User: The target is small ribosomal subunit protein uS8c from Spirogyra maxima: MSNDIISNMITSIRNAILSKTKTVDILATTTTRSIAKILLQEGFIDGLRERQENGRRLLLLTLHYERKNKSKITTSLRRISKPGLRVYSNHQEIPKVLGGIGIVILSTSKGIMVDREARHKKIGGEIICYVS

The starting antibody Fv is: VH: EVQLVQSGAEVKKPGASVKVSCKASGYTFTAFVMHWVRQAPGQGLEWIGGIGVGNGRTHYRRKFQGRVTMTADTSTSTVYMELSSLRSEDTAVYYCARQLFFEGFDVWGQGTLVTVSS VL: DVQVTQSPSSLSASVGDRVTITCRSSQSLRLFKVIDALSWYLHKPGKAPQLLIYEASNRASGVPDRFSGSGSGTDFTLTISSLQPEDFATYYCMQEYEAPQTFGQGTKVEIK

Here is the predicted structure of the unmutated complex.
Amino acid sequence: MSNDIISNMITSIRNAILSKTKTVDILATTTTRSIAKILLQEGFIDGLRERQENGRRLLLLTLHYERKNKSKITTSLRRISKPGLRVYSNHQEIPKVLGGIGIVILSTSKGIMVDREARHKKIGGEIICYVS
Amino acid sequence: EVQLVQSGAEVKKPGASVKVSCKASGYTFTAFVMHWVRQAPGQGLEWIGGIGVGNGRTHYRRKFQGRVTMTADTSTSTVYMELSSLRSEDTAVYYCARQLFFEGFDVWGQGTLVTVSS
Amino acid sequence: DVQVTQSPSSLSASVGDRVTITCRSSQSLRLFKVIDALSWYLHKPGKAPQLLIYEASNRASGVPDRFSGSGSGTDFTLTISSLQPEDFATYYCMQEYEAPQTFGQGTKVEIK
């Protein structure tokens, strides 16, 4: 799994939040698709579409927008496992952050999944990021 | 300026309910978890629960489970805590506080005194 | 649940003194092998608590540099290098390792 791709995705989302743009383009890979799908399913983004541009596939993430105060609604992500400092957990030791208010995204032998799913399937893996 | 402004003091009878509001301004409301903490007279700080504003997920301390409900209204940037079946030991100052990741509770509301008296 | 215990429960000190408060956790607060999930707060009667230190050692925005945090795992320390008049208050540690979040019982710092 490429941590450069994940770090780039997190940075792109953070930059979109800072610039207050409603959407962000992410290079589509198996990894970024899986992460984006989790963000959508868990309610951290409003929309997810895939499009093709000049032979490259891109994911278009729609960030939350809070109309009343004119602020963008945003998802906060923190990268955990990085090149040079990998972090792994078995299924019993996956942290339950704030009793599940946040989620942990893992890369496992069965694919990328949320901590809840990893515990249910009794699968450990590399801890990619924390989302709240 | 980042602010959390809470609703005013409440006096309630045992068995009643109270709903305290916490209005956020000056920051991206949905990026933070909102927590509720109380302090009874002569006591320390006690965490009640929290709500992930962006996804609506809640977690409550076991002793409050079944009596507390936390909700968020993103259109008004307001979190509510409702505590039912009030008892005299629920007399306390109730605070809301925000959290990003593990960076502590960096901004707190001014507190709401709830007095439960017979 | 994770318990945190502060020591001492109270202390008396003079302006200019160095003050040390400890917080001991019932289990390691080391999260993801990279985060010590402990924060410190100052609380005065009639005011909201104020965050001083997060992730064991990081000073929060606007907090004077006389406040410092140290420690890891189960043992943590808040140090006030030179106590000022505004520092007489009750101090709390809080663990953020897992829900329910729990506070220490508090340490009251009183003027001698």

All structures and binding effects here are predicted rather than measured.

The first trial combines H:Gly50Ala and L:Phe32Val (H: and L: mark the sequentially numbered heavy and light chains; target residues have no prefix). H:Gly50 grazes Ile101, while L:Phe32 in CDR-L1 nestles among Ile80, Pro95, Val104 and Ile127. Is binding better or worse?

Reply: Worse, by prediction, so the start remains the incumbent. No reliable pose emerges. Valine may underfill that hydrophobic patch, but the two effects cannot be separated.

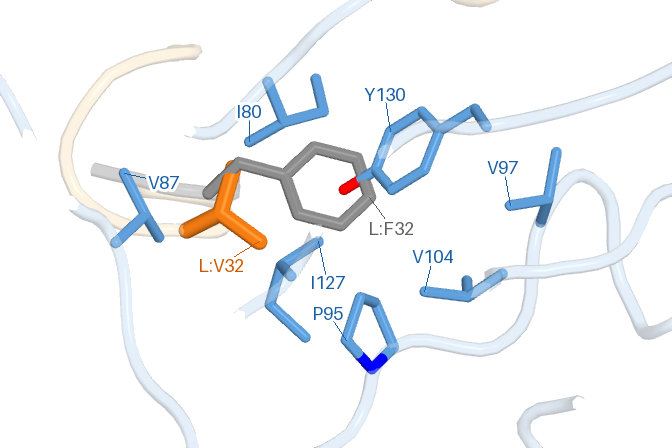
L:Phe32Val (old side chain gray, new orange) with the target's Ile80, Pro95, Val104 and Ile127 (blue). In every panel, a dashed line is a polar contact in that particular model; the text follows the consensus of the predictions, so the two can differ.

User: H:Gly54 in CDR-H2 just brushes Gly43. Which way does H:Gly54Val move binding?

Reply: Upward: predicted binding improves, and this becomes the incumbent. Valine rests against Phe44 and Ile73, probably burying nonpolar surface that glycine leaves uncovered.

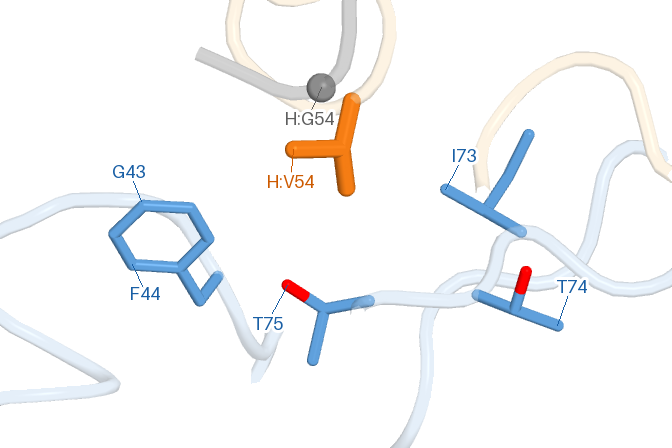
H:Gly54Val with Gly43, Phe44 and Ile73.

User: H:His59 in CDR-H2 contacts Gly99 and Ile101 and hydrogen-bonds to the Gly99 backbone. Would H:His59Val leave binding unaffected?

Reply: Yes, essentially, in the prediction, and the incumbent stays. Valine keeps the Ile101 contact, suggesting that the hydrogen bond adds little.

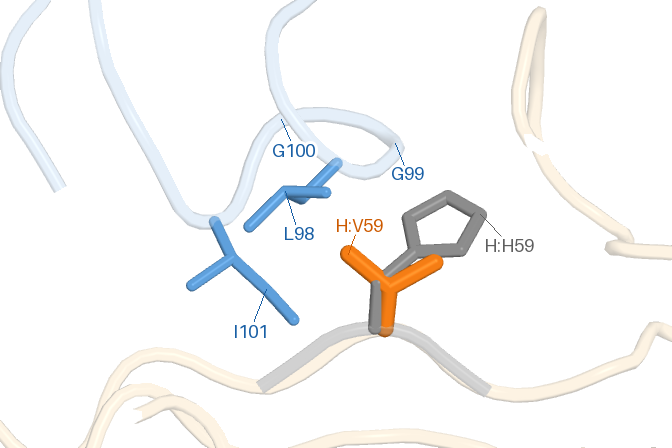
H:His59Val with Gly99 and Ile101.

User: H:Gln99 in CDR-H3 scarcely reaches Leu98. Does H:Gln99Tyr make the antibody stick better?

Reply: No, predicted binding is far worse, so glutamine stays. The ring may be too bulky, though there is no dependable pose to confirm that.

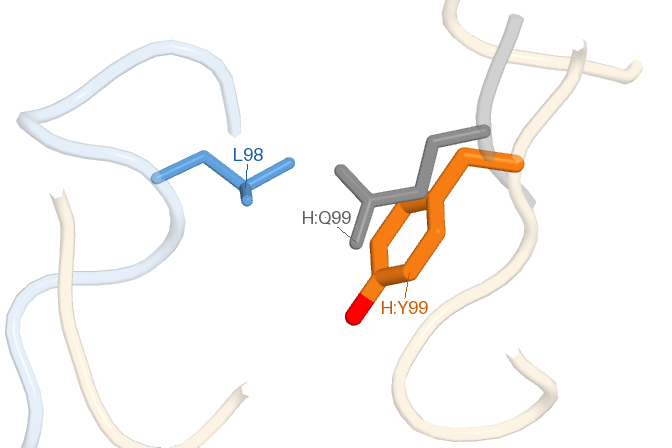
H:Gln99Tyr with Leu98.

User: H:Arg57 in CDR-H2 forms a salt bridge with Glu42, touches Ile101 and lies near the similarly charged Arg116. L:Phe32 occupies its patch, now including Tyr130. Is H:Arg57Gln with L:Phe32Leu better or worse than the incumbent?

Reply: Far worse, as computed, and neither is kept. The pose is uncertain. Losing the charge, the aromatic ring or both could be responsible.

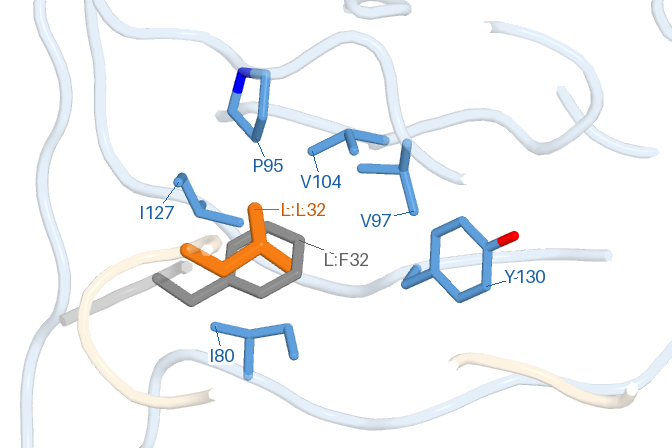
L:Phe32Leu with Ile80, Pro95, Val104 and Tyr130.

User: H:Glu103 in CDR-H3 has no consistent target contact. In which direction does H:Glu103Asp shift binding?

Reply: Neither: modelled binding is about equal, so the incumbent holds. Aspartate keeps the charge but only grazes Arg78. Some CDR-H1 contacts disappear without evident cost.

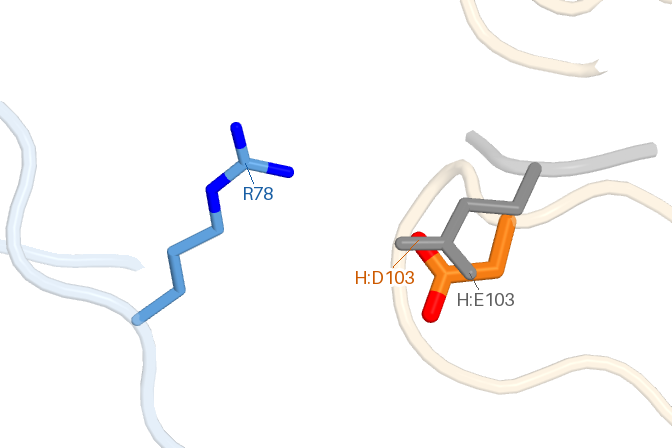
H:Glu103Asp with Arg78.

User: L:Gln101 in CDR-L3 lightly touches Leu98. Is it true that L:Gln101Leu leaves binding unchanged?

Reply: No, binding is expected to rise, and the substitution joins H:Val54 in the incumbent. Leucine packs against Leu98, plausibly a better partner for that nonpolar side chain than a polar amide. L:Lys33 also gains a hydrogen bond to the Tyr88 backbone.

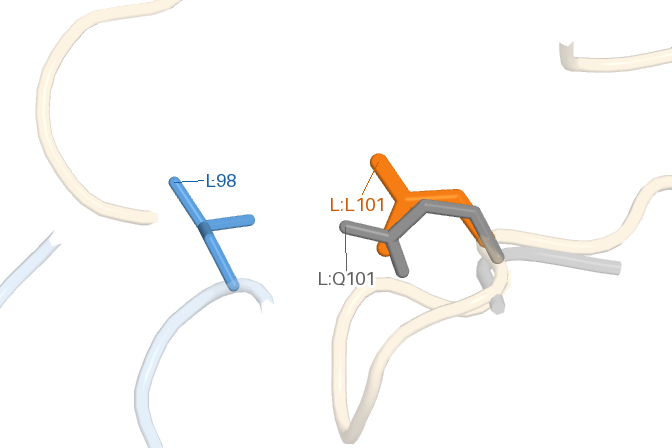
L:Gln101Leu with Leu98.

User: H:Arg57 now lies against its salt-bridge partner Glu42, still near Arg116. Does H:Arg57Ser improve binding?

Reply: No, predicted binding worsens, so arginine stays. Serine contacts Ile101, but losing the salt bridge apparently outweighs any relief from repulsion by Arg116.

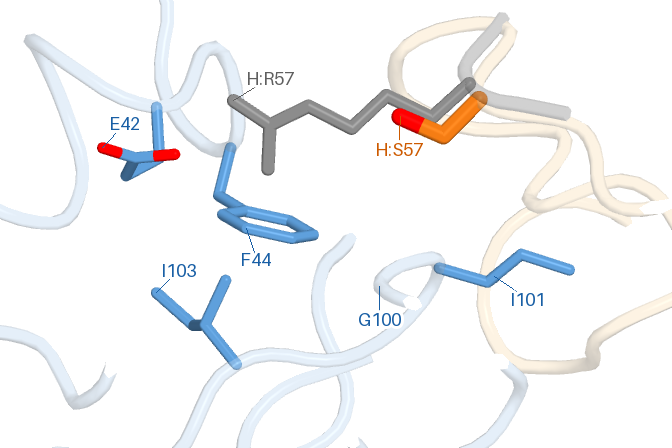
H:Arg57Ser with Glu42 and Ile101.

User: H:His59 still meets Gly99 and Ile101, and L:Ala99 in CDR-L3 touches Leu98. Does H:His59Val with L:Ala99Asp bind better or worse?

Reply: Worse, by prediction, and both are dropped. Valine contacts Gly99 and Ile101, while aspartate meets Gly99 instead of Leu98. H:His59Val alone is neutral in an earlier background, so the likelier cause is placing a charge beside hydrophobic Leu98.

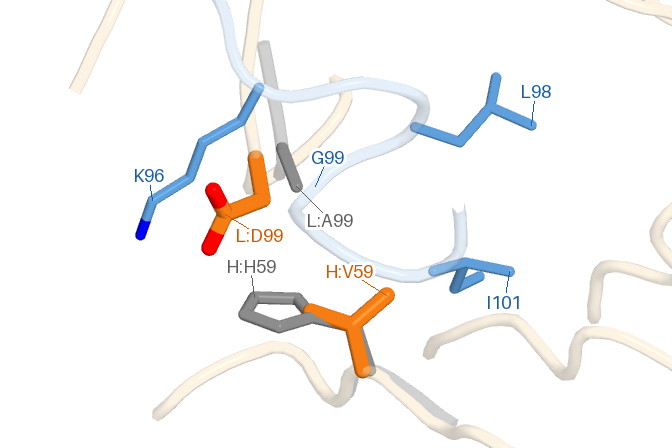
H:His59Val and L:Ala99Asp with Leu98, Gly99 and Ile101.

User: With H:Arg57 still paired with Glu42, which way does H:Arg57Val take binding?

Reply: Downward, as modelled, leaving the incumbent in place. Valine touches Ile101 but loses the salt bridge. A polar and a nonpolar replacement both fall short, which points to arginine's charge or reach.

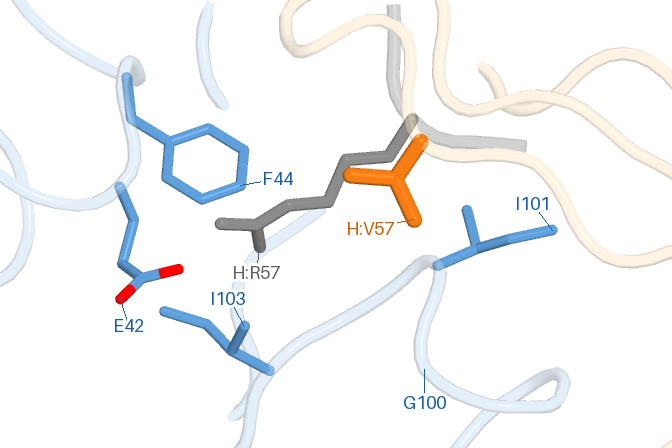
H:Arg57Val with Glu42 and Ile101.

User: L:Phe32 sits among Ile80, Pro95, Val104, Ile127 and Tyr130. Would L:Phe32Tyr leave binding unaffected?

Reply: No, predicted binding drops sharply, and phenylalanine stays. Tyrosine keeps most of these contacts and hydrogen-bonds to the Pro95 backbone, but loses Ile80. Burying its hydroxyl probably costs more than the bond repays.

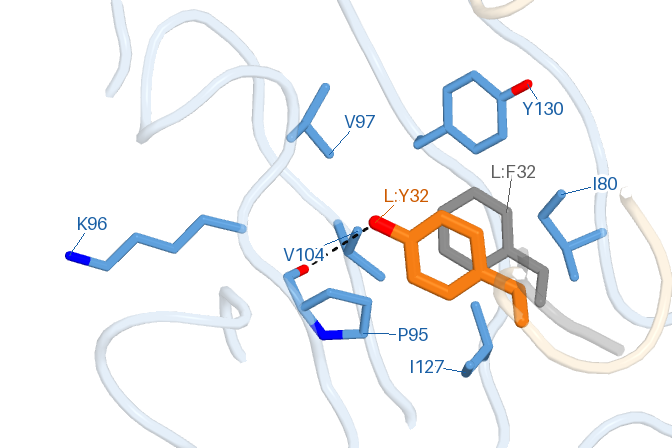
L:Phe32Tyr with Ile80, Pro95, Val104 and Ile127.

User: H:Val54 rests on Phe44, and L:Phe32 fills the same patch. Does pairing H:Val54Leu with L:Phe32Tyr help binding?

Reply: No, computed binding is far worse, and the incumbent stands. No trustworthy pose results. Tyrosine alone is already very damaging, so this says little about leucine.

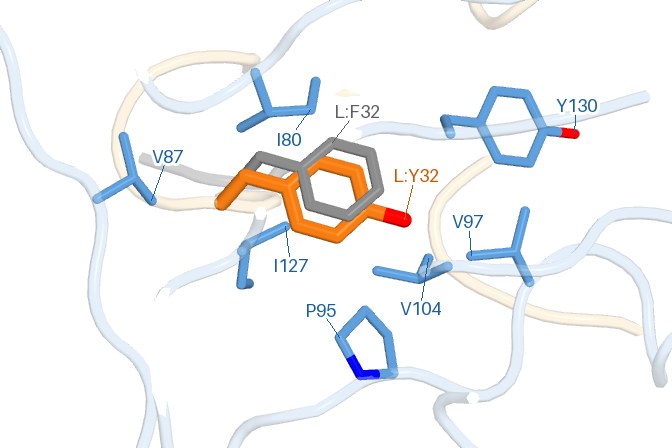
L:Phe32Tyr with Ile80, Val87, Pro95 and Tyr130.

User: H:Val54 contacts Phe44, while H:Phe102 in CDR-H3 contacts Val97 and Tyr130. Is binding better or worse with H:Val54Leu and H:Phe102Met?

Reply: Far better, by prediction, and both enter the incumbent. Leucine spans Phe44 and His64, methionine lies against Val97 and Leu98, and CDR-H1 gains hydrogen bonds to Glu66, Ser71 and Thr74. Leucine's reach and methionine's flexibility may seat the antibody more snugly, but neither can be credited alone.

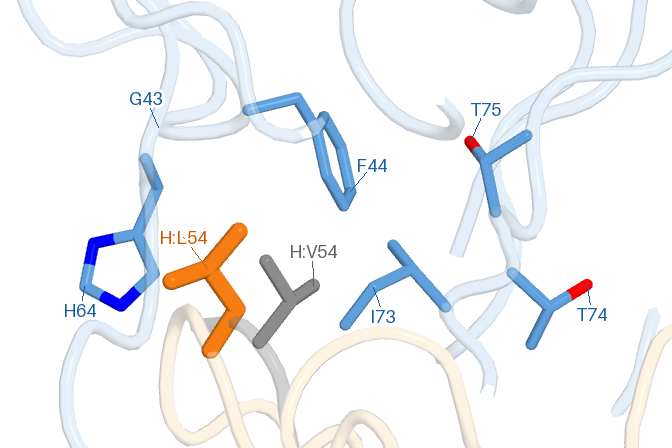
H:Val54Leu with Phe44 and His64.

User: H:Ala31 in CDR-H1 sits against Thr74 and Thr75. In which direction does H:Ala31Asn move binding?

Reply: Steeply downward in the prediction, so alanine stays. Asparagine only skims Ile73, and the loop's hydrogen bonds to Ser71 and Thr74 disappear. The larger, polar side chain probably displaces a closely fitted loop.

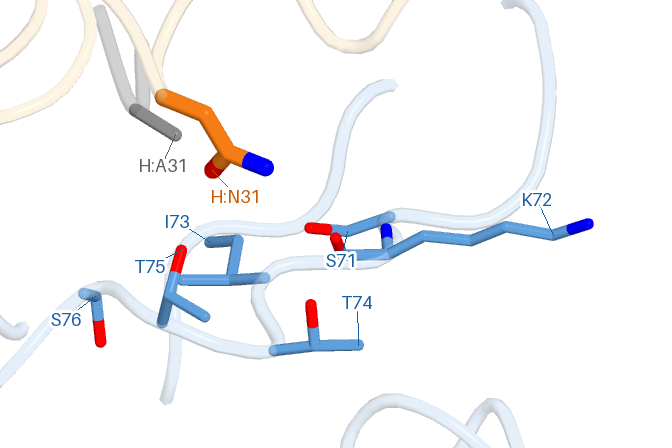
H:Ala31Asn with Ser71, Ile73, Thr74 and Thr75.

User: Which design is best overall, and what does this target want from a binder?

Reply: The best carries H:Gly54Leu, H:Phe102Met and L:Gln101Leu and is predicted to bind far better than the start: VH: EVQLVQSGAEVKKPGASVKVSCKASGYTFTAFVMHWVRQAPGQGLEWIGGIGVLNGRTHYRRKFQGRVTMTADTSTSTVYMELSSLRSEDTAVYYCARQLFMEGFDVWGQGTLVTVSS VL: DVQVTQSPSSLSASVGDRVTITCRSSQSLRLFKVIDALSWYLHKPGKAPQLLIYEASNRASGVPDRFSGSGSGTDFTLTISSLQPEDFATYYCMQEYEAPLTFGQGTKVEIK

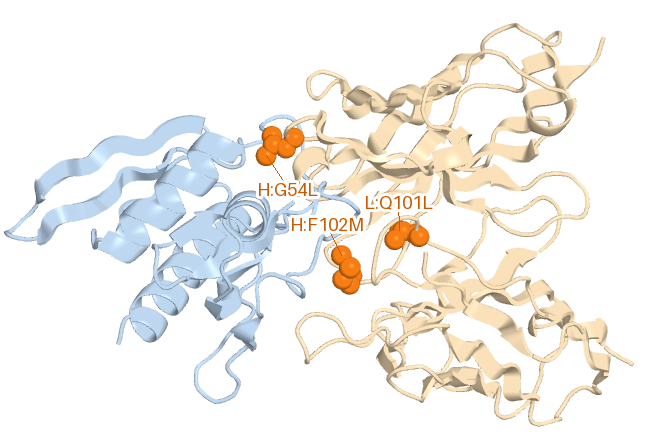
The final complex, with the target pale blue, the binder pale orange and side chains differing from the start as orange spheres.

The predictions favor well-fitted hydrophobic side chains in three areas. Phenylalanine at L:32 suits the patch formed by Ile80, Pro95, Val104 and Ile127. Around Leu98, they favor leucine at L:101 alongside alanine at L:99. Against Phe44, they favor an aliphatic residue at H:54, with the best result from leucine paired with methionine at H:102.

They also favor small alanine at H:31 and arginine at H:57, although the final model lacks arginine's salt bridge to Glu42, leaving that explanation tentative. H:59 tolerates valine and H:103 aspartate in the background tested. The choices to avoid are tyrosine at L:32 or H:99, asparagine at H:31, short neutral residues at H:57 and, probably, a negative charge at L:99.